Side-chain swaps in a nanobody modelled against SAS1032

The starting design is a 117-residue nanobody (VHH) that finds no reliable placement on its target, the UPF0223 protein SAS1032 of Staphylococcus aureus. All structures here are computed, and each outcome rests on a predicted interface score, with no affinity measured.

Target sequence: MEYEYPIDLDWSNEEMISVINFFNHVEKYYESGVTAGDFMGAYKRFKEIVPAKAEEKQIFNTFEKSSGYNSYKAVQDVKTHSEEQRVTAKK

Starting design: QLQLVESGGGLVQAGGSMRLSCAASGSIIDDIMGWHRQAPGKQRELVAAIFSGGTAYDDSVKGRFTISRDNTKNTVYLQMNSLKVEDTAVYYCARYVFSGNDADEYWGQGTQVTVSS

Residues are numbered sequentially along each chain rather than by an antibody scheme. Every swap is in the binder, and each trial is built on and compared with the baseline, the best design up to that point.

1. S99R replaces a small polar residue in CDR3, the third antigen-binding loop, with a long, positively charged one. With the start unplaced, S99 has no assignable contacts. The score is essentially unchanged, and the start remains the baseline. The variant is also unplaced, so nothing suggests that the arginine finds a partner.

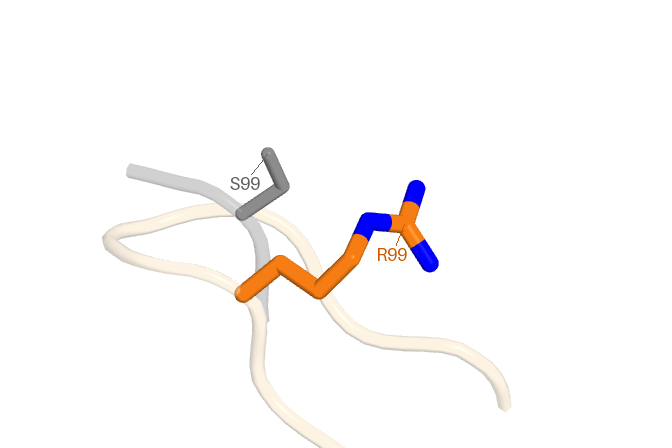
S99R, with the old side chain gray and the new one orange; target residues, blue in close-ups, are too distant to be drawn here. Here and below, any dashes link polar atoms that lie close in one sampled model; the text goes by what most predictions agree on, which may be fewer bonds.

2. G54A adds a methyl group to a CDR2 glycine whose partners are likewise unknown. The variant scores about level with the baseline and is set aside. Its pose stays uncertain, so restricting this flexible residue is apparently not enough to seat the binder.

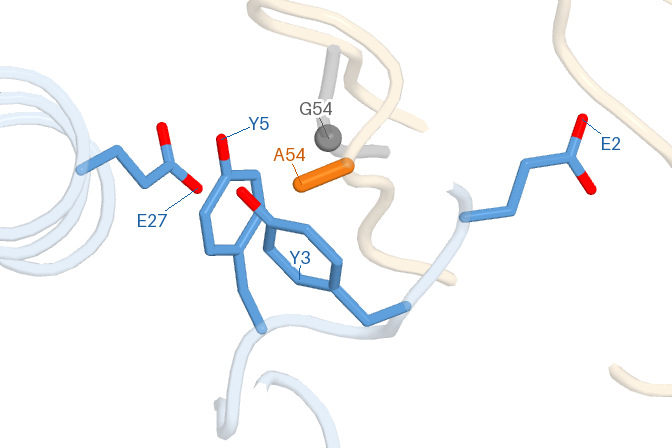
G54A with target E2, Y3, Y5 and E27.

3. F98S removes an aromatic ring, with no defined contacts, from CDR3. The result is inferior by the score. Loss of nonpolar surface is a plausible cause, but there is no dependable pose to confirm it.

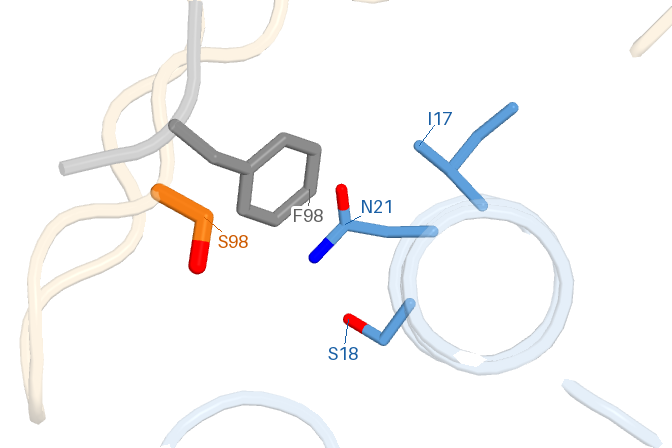
F98S with target I17, S18 and N21.

4. I32M in CDR1 comes with S52L and G54D in CDR2, all at positions without established partners. Together they prove inferior. The binder remains unplaced, and the changes in shape, polarity and charge cannot be separated.

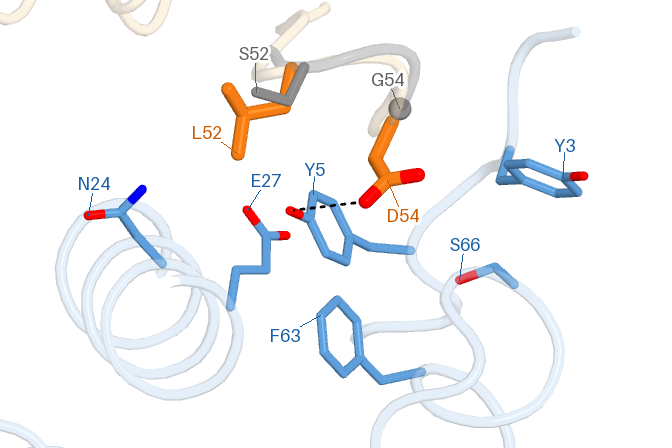
G54D and S52L, with the old binder laid onto the new pose, near target Y3, Y5, N24 and E27.

5. Y96L, F98Q and N101Y redistribute the aromatic rings of CDR3, whose contacts are still undefined. By the score, this combination is inferior to the start. No trustworthy pose emerges to explain it, although it shares the loss of binder F98 with trial 3.

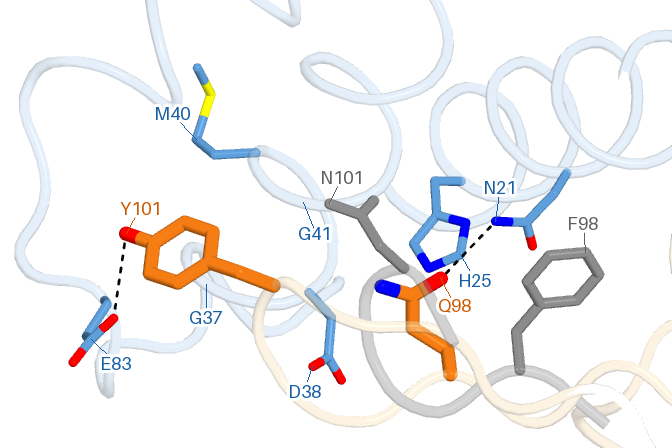
F98Q and N101Y with target N21, H25, D38, M40 and G41.

6. T55S removes a methyl group from CDR2, while D58Y trades an acid for an aromatic ring; neither old residue has a known partner. The pair is superior by the score and becomes the baseline. The binder now has a defined pose, with S55 forming main-chain hydrogen bonds to the backbone of target Y3 and Y5, and Y58 resting against target L9. CDR2 thus lies along the target's N-terminal loop. The ring may help by covering the leucine, but neither swap is tested alone.

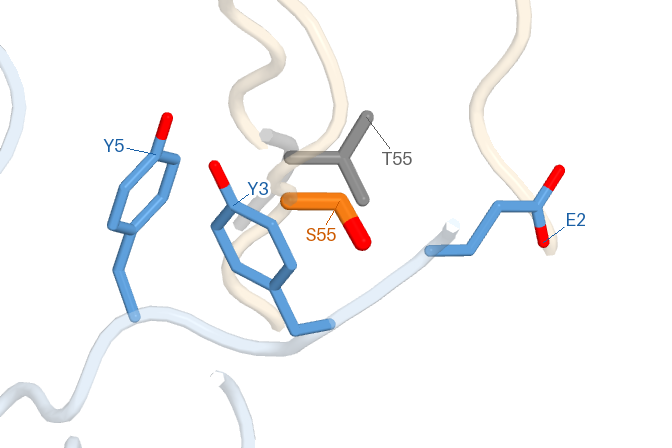
T55S with target E2, Y3 and Y5.

7. I32T puts a smaller, more polar residue where the binder's isoleucine nestles against target I17, I20 and N21 on a helix face. The swap is inferior to the baseline. The pose becomes uncertain, probably because threonine keeps the branched shape but offers too little hydrocarbon to the target's isoleucines.

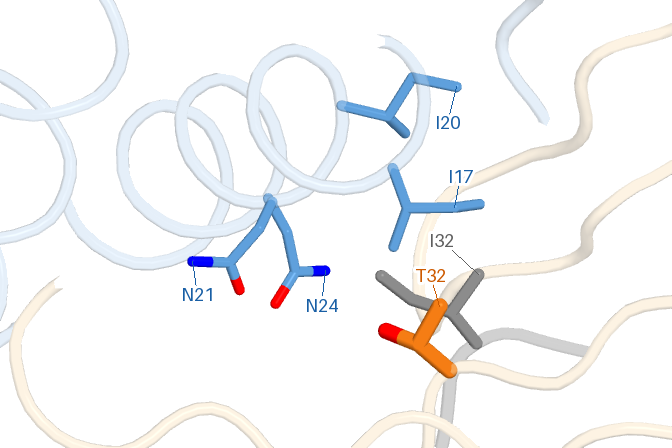
I32T with target I17, I20, N21 and N24.

8. F51E, S55W and Y58L alter CDR2 together. In the baseline, F51 leans on target N24 and has a backbone hydrogen bond to target Y5, S55 pairs with target Y3 and Y5, and Y58 covers target L9. The score rates the variant inferior. It has no reliable placement, so the new charge, the added bulk and the lost rings all remain possible causes.

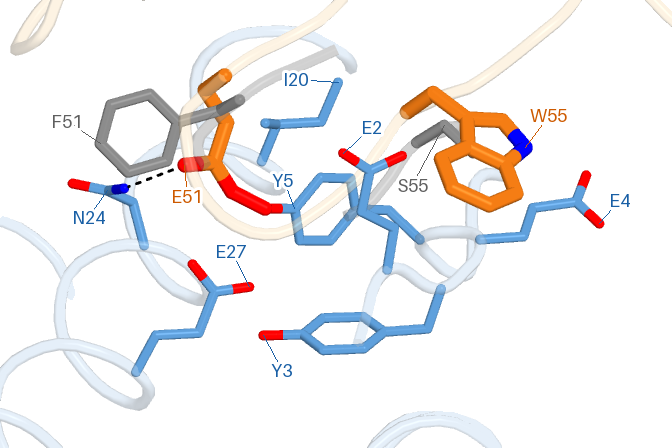
F51E and S55W with target Y3, Y5, I20, N24 and E27.

9. F51Y and S55W are combined with N101D. The first two positions meet target Y3, Y5 and N24 as before, while binder N101 hydrogen-bonds to the backbone of target G41 and A42. This set, too, is inferior. The defined pose is lost. Aspartate cannot donate hydrogen bonds from its side chain as asparagine can, which may contribute, though its effect is not isolated.

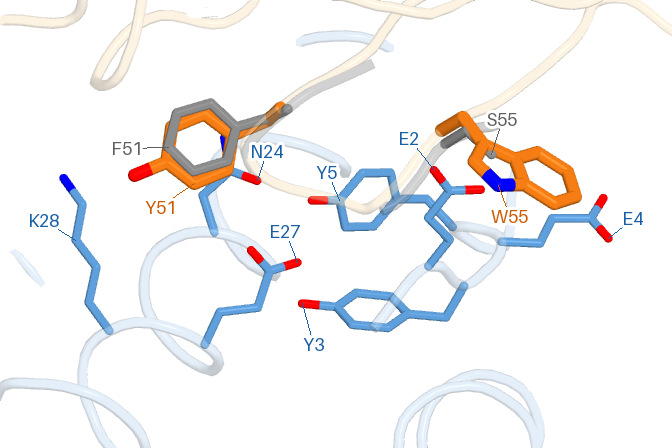
F51Y and S55W with target Y3, Y5, N24, E27 and K28.

10. S55W alone enlarges the residue paired with the backbone of target Y3 and Y5. It is probably inferior by the score, and the baseline stands. W55 keeps the pairing and lies against target E2, Y3 and E4, and hydrogen bonds appear elsewhere to target E27 and N21. However, binder L46 parts from target N13 and I17, and binder A56 from target I7. The bulky ring may shift the binder, exchanging one set of contacts for another.

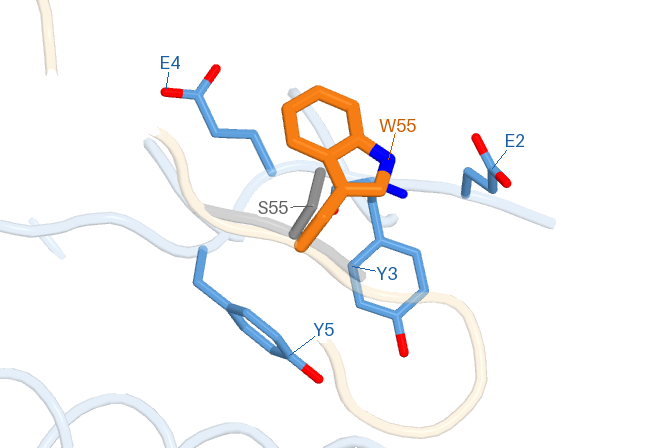
S55W with target E2, Y3, E4 and Y5.

11. I32Q, A49W and G53I are made together. Binder I32 sits against target I17, I20 and N21, A49 grazes target I17 and I20, and G53 pairs with the backbone of target Y3. The outcome is far inferior by the score. No pose can be trusted; a polar amide at a nonpolar patch, crowding by tryptophan and lost glycine flexibility could each play a part.

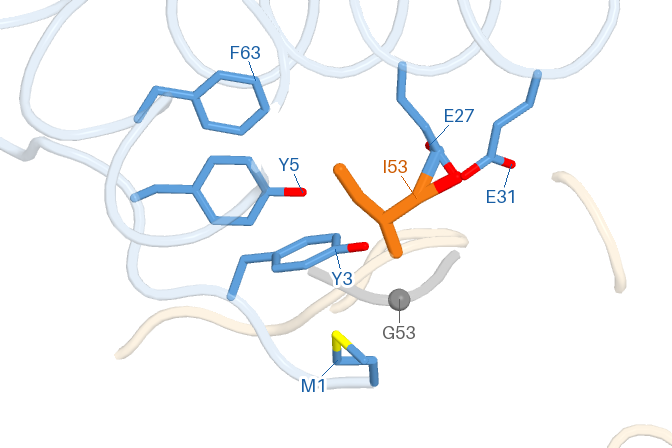
G53I with target M1, Y3, Y5 and E27.

12. F51A removes the ring lying on target N24, while S55T and Y58D restore the starting residues, the first beside target Y3 and Y5 and the second beside target L9. This design is far superior by the score and is carried forward. A51 fits against target Y5, T55 keeps the backbone pairing, and D58 only brushes target L9. Binder S52 gains a hydrogen bond to target E27, and the backbones of G53 and G54 bond to target Y5, although binder L46 and A56 give up packing with target I17 and Y5, respectively. The design differs from the start only by F51A, so that swap accounts for its advantage over the start, and Y58 is dispensable here. The small alanine plausibly lets CDR2 close around target Y5.

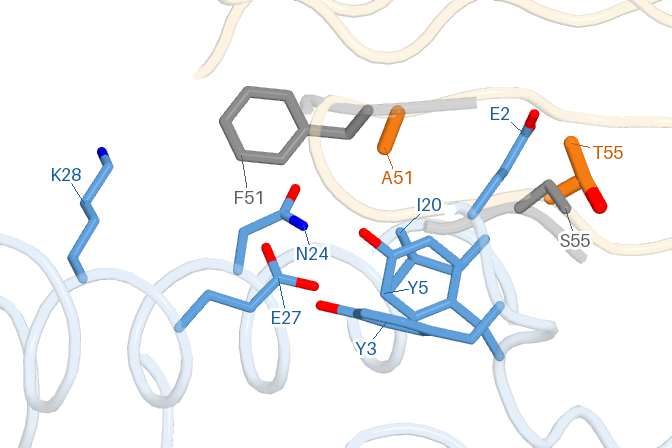
S55T and F51A with target Y3, Y5, I20, N24 and E27.

13. A56K lengthens a CDR2 side chain that touches target I7. Slightly superior by the score, it becomes the baseline. K56 lies against target E4, I7 and L9 and hydrogen-bonds to the I7 backbone. Binder Y57 and Y96 gain hydrogen bonds to target E4 and N13, respectively, while the contacts of binder H36, G53 and D59 with target N13, Y3 and L9 lapse. Lysine seems to suit the site, offering hydrocarbon to nonpolar residues and positive charge near an acid, and the losses may explain why the gain is small.

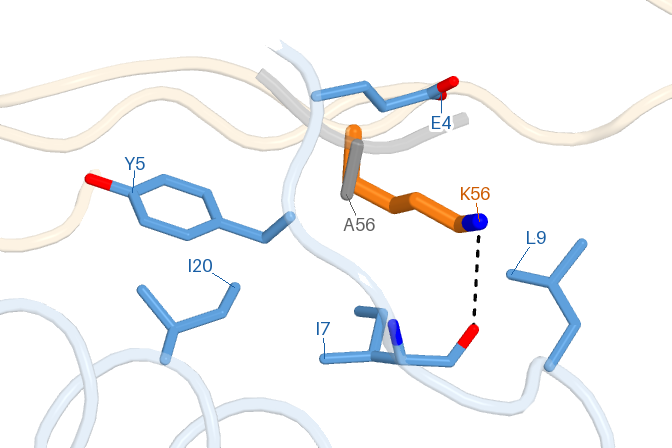
A56K with target E4, Y5, I7 and L9.

14. I32D introduces a carboxylate where the binder meets target I17, I20 and N21. The variant is far inferior to the baseline. It loses its defined placement, consistent with the high cost of burying a charge against nonpolar side chains.

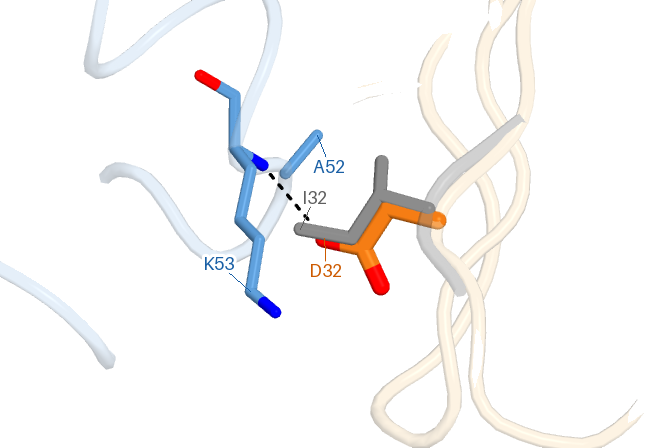
I32D, with the old binder laid onto the new pose, near target A52 and K53.

15. I32V shortens the same helix-facing isoleucine by one carbon, and S99R replaces a serine with no consistent target partner. By the score, the pair is far inferior. V32 retains target I17 but no longer reaches I20 or N21, and R99 finds no lasting contact. Binder Y96 loses its bond to target N13, while binder H36, G100 and N101 gain contacts. Poorer packing at position 32 is the likelier cause, since S99R made little difference in trial 1, but that was in an unplaced design and does not settle the matter.

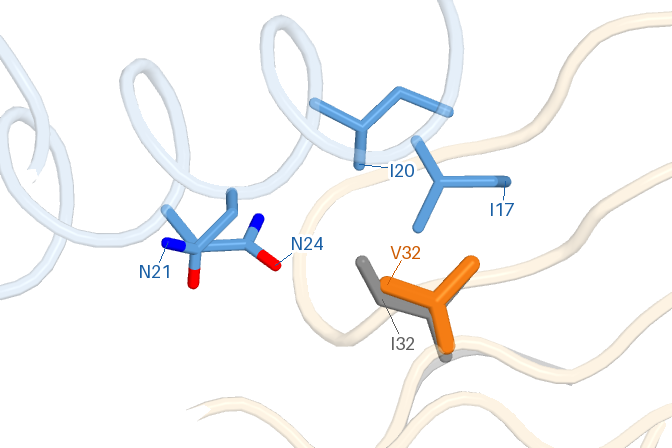
I32V with target I17, I20, N21 and N24.

16. S52G and N101G remove two polar side chains: S52 hydrogen-bonds to target E27, and N101 skims target G41, A42 and R45. The result is inferior by the score and is not kept. G52 bonds through its backbone to target N24 instead, and G101 makes only glancing contacts. New interactions include a salt bridge from binder D30 to target K28, but binder L46 leaves target M16, and G53 and K56 lose their bonds to target Y5 and I7. A looser CDR2 may be responsible, though the swaps are not separated.

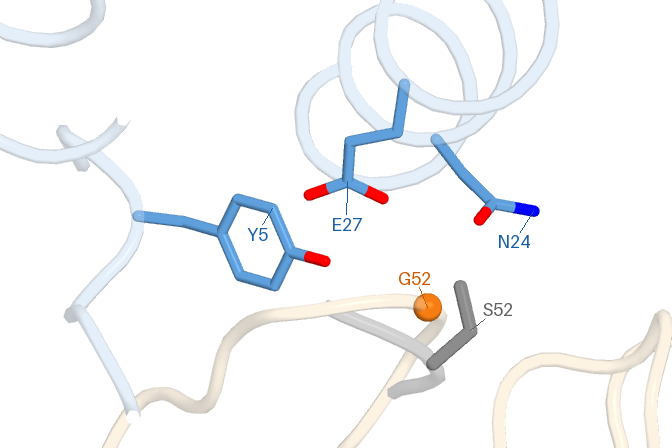
S52G with target Y5, N24 and E27.

The best design overall is that of trial 13, which differs from the start by F51A and A56K. It is far superior to the start by the score, and its interface is predicted with confidence.

Final design: QLQLVESGGGLVQAGGSMRLSCAASGSIIDDIMGWHRQAPGKQRELVAAIASGGTKYDDSVKGRFTISRDNTKNTVYLQMNSLKVEDTAVYYCARYVFSGNDADEYWGQGTQVTVSS

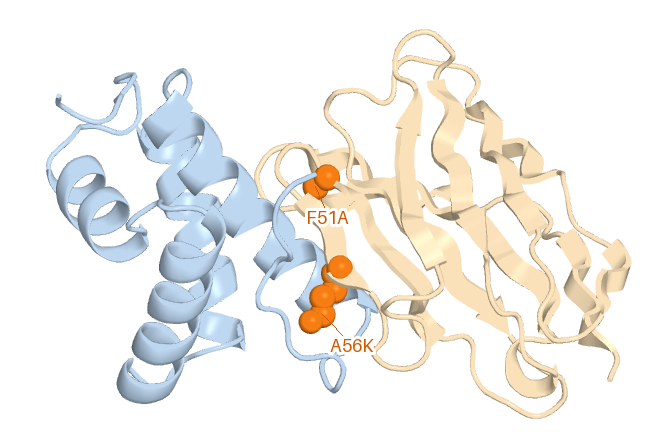
The final complex, with the target pale blue, the binder pale orange and the side chains that differ from the start as orange spheres.

The predictions favor a binder that engages both the target's N-terminal loop and the neighboring helix. Along the loop, binder G53, G54, T55 and Y57 supply backbone hydrogen bonds to target Y3, E4 and Y5. A small alanine at position 51 appears to support this fit, and lysine at 56 adds a slight advantage. Binder S52 offers a hydroxyl to target E27, and framework K62 forms a salt bridge with target E4.

On the helix, the modelled interface centers on target I17, which is covered by binder I32, Y96 and F98, while framework L46 meets target M16. The predictions favor a full-sized, nonpolar isoleucine at 32 and are consistent with keeping the rings at 96 and 98. They argue against polar or charged residues at 32, phenylalanine at 51 and probably tryptophan at 55. On the weaker evidence of combined swaps, they also discourage shortening 32 to valine or reducing 52 and 101 to glycine.